# A minibinder for serine O-acetyltransferase

The target, serine O-acetyltransferase from Actinomycetes (possibly one domain of it): MGIMEKLVYLRGHPLLGRAARELLLVYGVDFPKEVSLGPELQLQHRGMGTVIHPLTKIGRGVTLYHQVTIGRADAHVPWQQSKMVGIEIGDGAVLYPGVKILGGPGVTRVGESAIIAANAVVTCSVPDNEIWGGVPAKKLSDRA

The starting binder, 83 residues long: DDDDDDDDDEFSEEERKAFYEVMEKLEALLKKLEENGNEDDDEEDAKDIRLFMDVFSELYKSNHPVVVRILIKVLKEDFKEAR

Computed backbone of the complex, before any changes:
Amino acid sequence: MGIMEKLVYLRGHPLLGRAARELLLVYGVDFPKEVSLGPELQLQHRGMGTVIHPLTKIGRGVTLYHQVTIGRADAHVPWQQSKMVGIEIGDGAVLYPGVKILGGPGVTRVGESAIIAANAVVTCSVPDNEIWGGVPAKKLSDRA
Amino acid sequence: DDDDDDDDDEFSEEERKAFYEVMEKLEALLKKLEENGNEDDDEEDAKDIRLFMDVFSELYKSNHPVVVRILIKVLKEDFKEAR
């Protein structure tokens, strides 16, 4: 487990958590303590430029590349008017460089072991074990 | 006159003193955890603190004064609240 992953797991530490979050920000990683995070996170390229919405749940063994954005589809609307509930990233999912996960109404879920291709913009839930790509993201294939 | 408050190339004397004070507190905490020995939670906490100390020291040695100033401020506040 690399240094950036260790800092992410420190982000909630009672003594070091604020310092860990500031240090993550120095490396360009915005990973709030509110994010529910499973074990075995893998950050490729130190996760540089990755930004995670606090209402995100991340499962076990998820791989996040650099410049991944998990955020609201409706950020132009005041939060009180948003219908977003949250964003879920299933166990073993892989989010390649530059992926955007844009949460719409309700819960947007990237399924277990799903793969999101580089620079894809996901605007709806992705089923388990599928590979999606493009803008907007569409199914490319099943994961072998 | 010491009006070089926005110079990000060098650490002031006060900042150097503050850095070593924070490192001293982290070292003391690490030694307490290591003296408690074979408890799994203390061993994991010691590894976490050692990791953080290594990163913080490297930022200081590599002359990252803006980042180091932020970390000193945060850690001093949090150390007071941890008592």

The site is a largely hydrophobic, helical patch near the target's N-terminus. The binder's second helix lies against target I3, K6, L10, L16 and A19, and its D45 hydrogen-bonds to target H13. Its third helix covers target L15, R18, A19, E22, L23 and V26.

All structures and binding effects here come from computational prediction, not laboratory measurement. Mutations are always in the binder, and each variant is compared with the parent, the best design so far.

## Along the third helix

Problem: What verdict describes the predicted effect on binding of D to N at position 48, V to I at 67, V to D at 74 and E to Q at 77?

Solution: Decline. No reliable pose emerges. In the parent, V74 rests on target R18 and A19, and E77 forms a salt bridge with that arginine. Burying a carboxylate and neutralizing E77 could both be costly, but the four mutations cannot be separated.

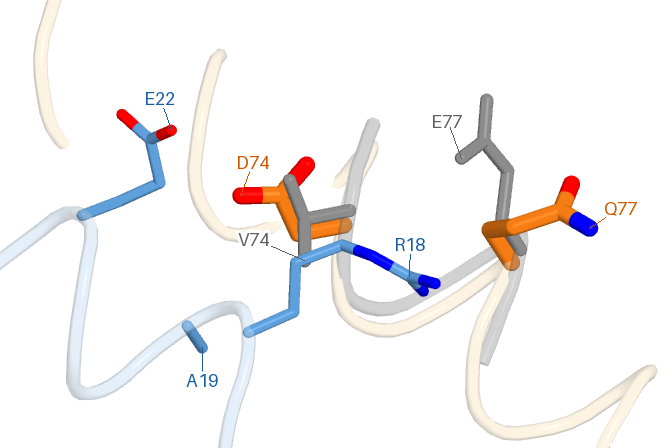
V74D and E77Q near target R18, A19 and E22, with old side chains gray, new ones orange and target residues blue. Each close-up shows one of several predicted models, with close polar atoms joined by dashes; the description keeps to bonds found in a majority of the models.

Problem: Should L to V at position 29, L to A at 59, V to M at 67 and F to Y at 79 be considered a gain of binding?

Solution: No, a loss is predicted, and the placement is again uncertain. The original residues are all nonpolar and touch target L15, L23 or V26, some only lightly. Reshaping them together may spoil the fit.

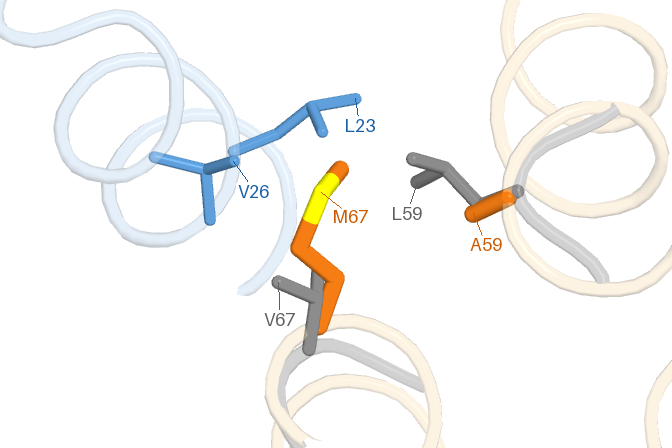
V67M and L59A near target L23 and V26, with the variant superimposed on the parent's pose.

Problem: Do E to V at position 10 and V to P at 67 improve, impair or maintain binding?

Solution: They are predicted to improve it greatly, and this variant becomes the parent. V67 lay against target V26, whereas P67 meets target L23. Binder V55 gains target L7, and E58 gains target I3. Proline near the start of a helix may help seat it. Position 10 makes no lasting contact either way, though its contribution cannot be excluded.

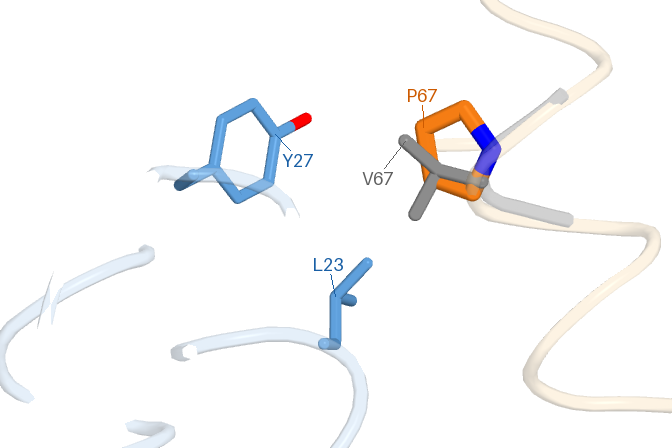
V67P beside target L23 and Y27, with the old binder superimposed on the new pose.

## Across the two contact helices

Problem: What is the predicted binding consequence of L to V at position 51?

Solution: None, so the parent stays. Valine reaches target K6 and L10 just as leucine does, suggesting that a smaller nonpolar group suffices.

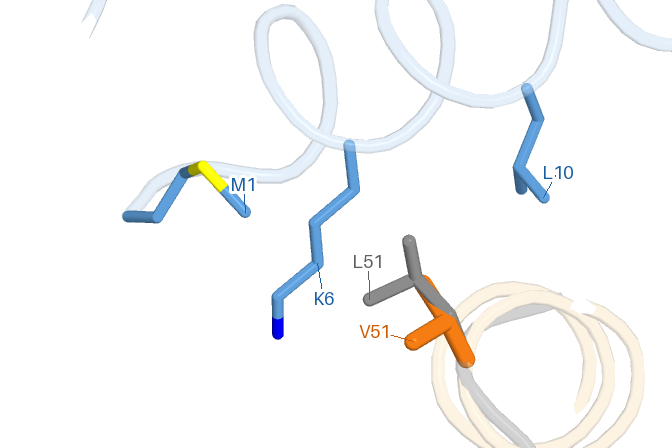
L51V with target M1, K6 and L10.

Problem: Does the variant with D to W at position 54, L to A at 59, F to M at 79 and A to V at 82 gain binding?

Solution: No, it is predicted to lose binding. W54 only grazes target I3, A59 gives up leucine's light contacts, and positions 79 and 82 stay by target L15. V55 loses target K6 and L7, and D45 loses its hydrogen bond, so the second helix may sit less well.

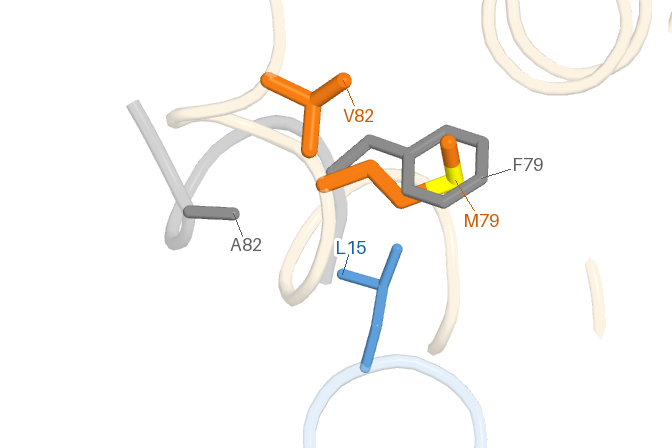
F79M and A82V beside target L15.

Problem: How is binding likely to respond to L to N at position 29, L to Y at 51, L to A at 71 and E to L at 77?

Solution: It is predicted to fall sharply. Y51 adds target M1, but N29 leaves target L15, A71 leaves target A19, and L77 cannot form a salt bridge with target R18. Any of these changes might contribute.

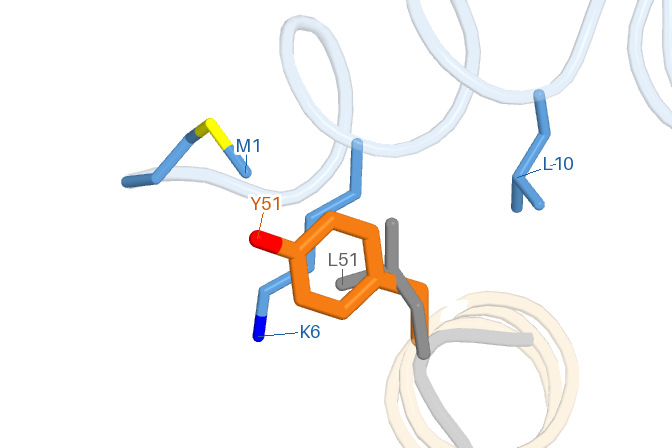
L51Y with target M1, K6 and L10.

Problem: What word sums up the predicted effect of L to A at position 71 alone?

Solution: Improvement, and the mutation is carried forward. Leucine touched target A19 and L23; alanine keeps only the latter, while binder P67 shifts from target L23 to Y27. Less bulk may let the helix settle better. The previous decline therefore probably arises from the other three mutations, or from the combination.

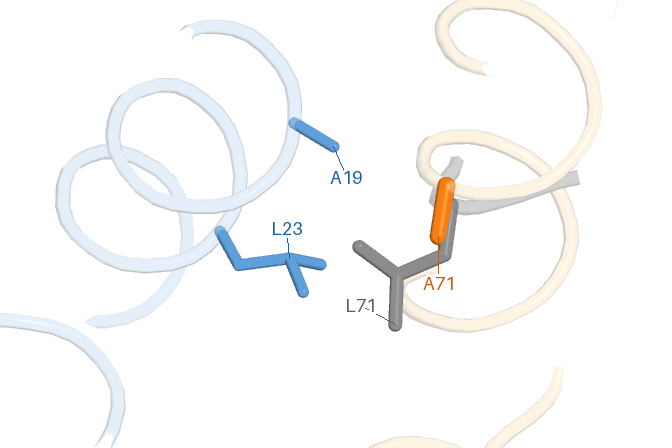
L71A facing target A19 and L23.

## The hydrophobic center and its rim

Problem: Should F to I at position 52 count as a gain of binding?

Solution: No, the prediction is a loss. Phenylalanine spans target L10, L16 and A19, but isoleucine misses A19. Binder contacts with target H13 and M1 also lapse. The broad ring seems to fill this hollow better than a shorter, branched chain.

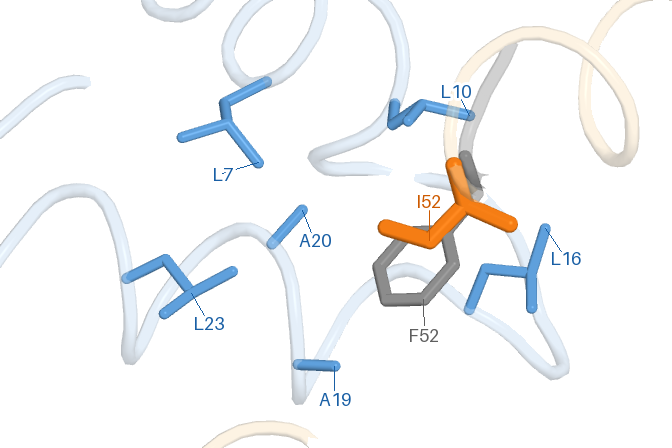
F52I among target L7, L10, L16, A19, A20 and L23.

Problem: Does E to M at position 58 improve, impair or maintain binding?

Solution: It likely impairs it. Both side chains lie against target I3, so the contacts do not explain the predicted decline.

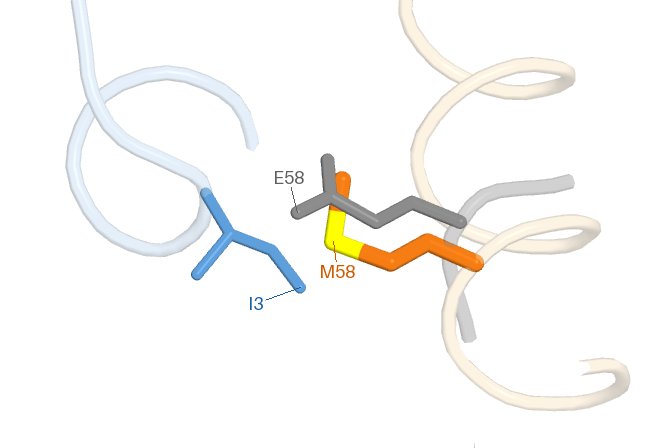
E58M next to target I3.

Problem: What word describes the predicted consequence of L to H at position 75?

Solution: Decline, and a steep one, with no dependable pose. Leucine covers target A19, where a polar ring probably finds too few hydrogen-bond partners.

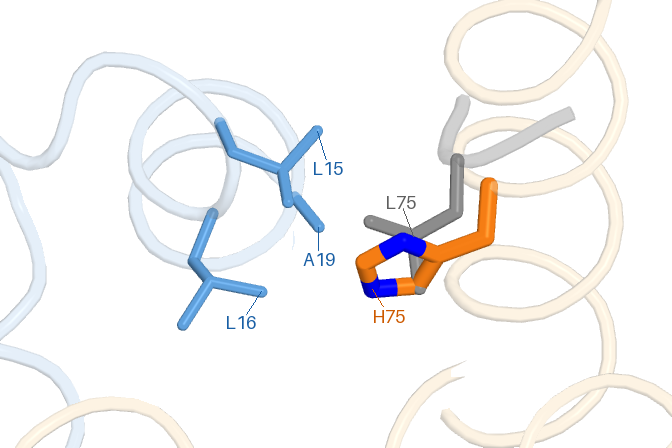
L75H near target L15, L16 and A19.

Problem: Is D to A at position 48 with L to F at 59 a gain-of-binding variant?

Solution: No, the predicted effect is neutral, and the parent stays. A48 keeps target H13 but loses L10. F59 keeps target Y27 and trades L23 for I3, while binder I70 picks up target L23 and V26. Gains and losses may cancel.

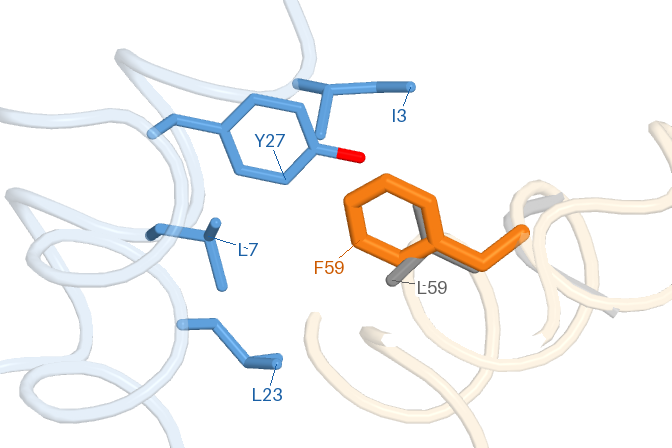
L59F among target I3, L7, L23 and Y27.

Problem: Is P to Y at position 67 likely to improve, impair or maintain binding?

Solution: The prediction is that it impairs it. Tyrosine keeps proline's contact with target Y27 and adds target V26. Proline's compact shape or backbone constraint may matter more than extra contact.

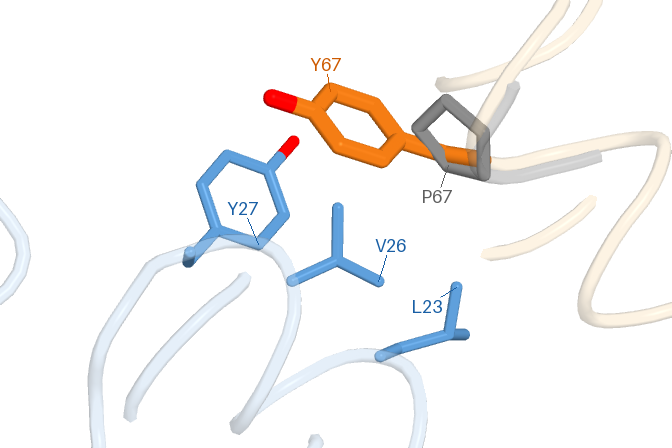
P67Y beside target L23, V26 and Y27.

## Polar partners and nearby packing

Problem: What binding change is predicted for D to P at position 48 with D to E at 54?

Solution: None, and neither is kept. The longer E54 forms a salt bridge with target K6, which aspartate only brushed. However, P48 loses target L10 and D45 loses its bond to target H13, perhaps offsetting the gain.

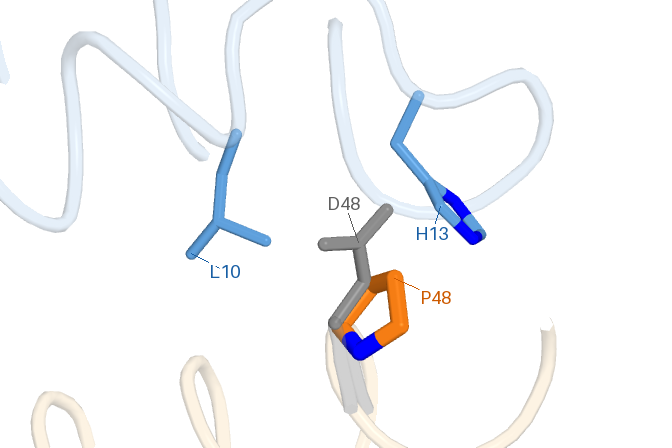
D48P beside target L10 and H13.

Problem: Do L to I at position 29, L to E at 59, E to R at 77 and F to L at 79 bring a gain of binding?

Solution: No, they bring a predicted loss. E59 hydrogen-bonds to target Y27 but abandons L23, while I29 and L79 remain by target L15. R77 replaces a salt bridge with a positive charge beside target R18. Repulsion is a plausible cause, though it is not tested alone.

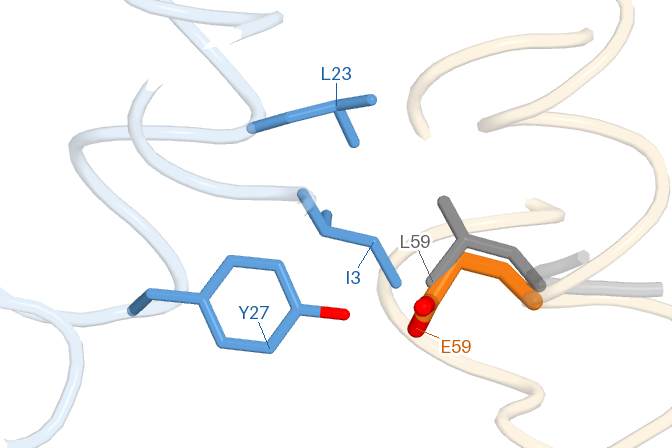
L59E near target I3, L23 and Y27.

Problem: Do E to A at position 35, L to M at 51, K to Q at 61 and H to E at 64 improve, impair or maintain binding?

Solution: They likely improve it, and all four enter the parent. Loop residue E64 hydrogen-bonds to target Y27, where histidine had no stable contact. M51 keeps target K6 and L10 but loses M1, and positions 35 and 61 still lack steady contacts. The new bond may help, but no mutation can be credited individually.

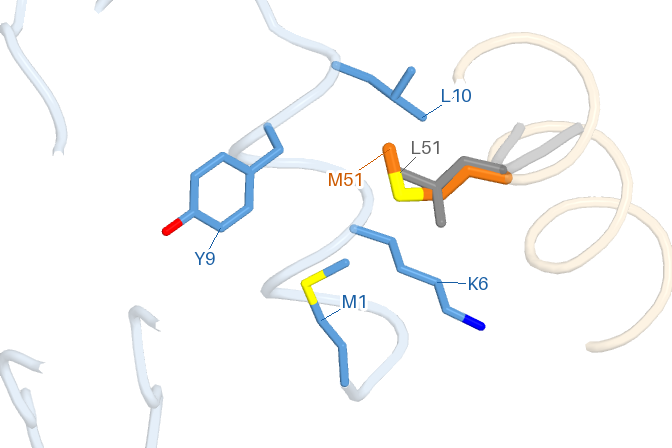
L51M with target M1, K6, Y9 and L10.

Problem: What word captures the predicted binding change from L to M at position 75 with D to E at 78?

Solution: None, so the parent stands. M75 extends leucine's contact with target A19 to L15 and L16, and E78 preserves the salt bridge to target R18. Conserving the chemistry seems to conserve the result.

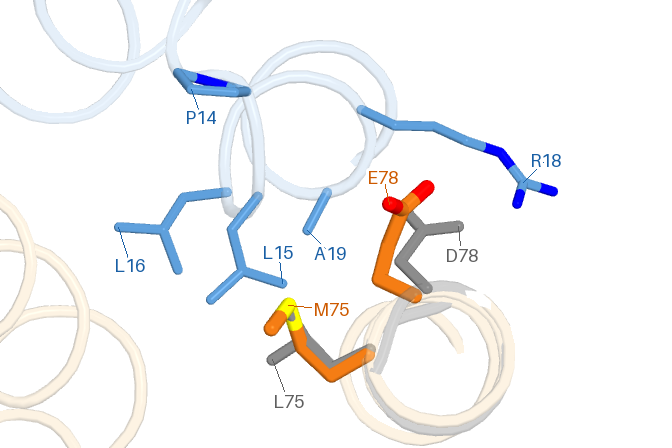
L75M and D78E near target P14, L15, L16, R18 and A19.

## The whole interface

The best design carries E10V, E35A, L51M, K61Q, H64E, V67P and L71A. Its interface is modelled with confidence, and it is predicted to bind far better than the start.

Its sequence: DDDDDDDDDVFSEEERKAFYEVMEKLEALLKKLEANGNEDDDEEDAKDIRMFMDVFSELYQSNEPVPVRIAIKVLKEDFKEAR

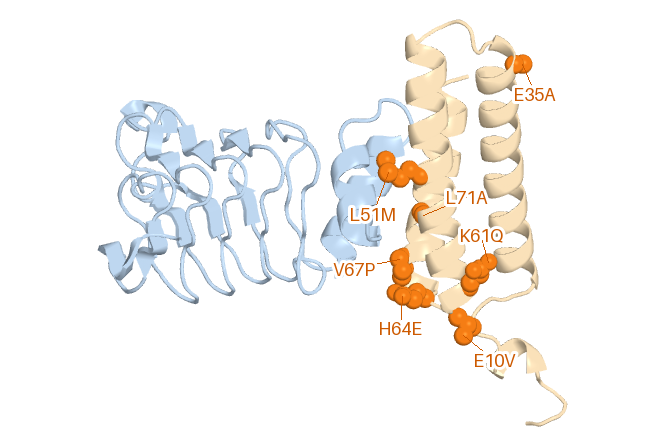
The final complex, with the target pale blue, the binder pale orange and side chains that differ from the start as orange spheres.

The predictions favor a nonpolar center: phenylalanine at binder position 52 over target L10, L16 and A19, leucine or methionine at 75, and an aliphatic side chain at 51. V55, V74 and F79 complete this surface. Near target L23 and Y27 they favor compact residues, proline at 67 and alanine at 71.

Around the rim, the favored design keeps acids at 77 and 78 facing target R18, glutamate at 58 by target I3, and hydrogen bonds from D45 to target H13 and from E64 to target Y27. The predictions argue against histidine at 75, isoleucine at 52, methionine at 58 and tyrosine at 67. They also discourage removing the acid at 77, although that evidence comes only from combined mutations.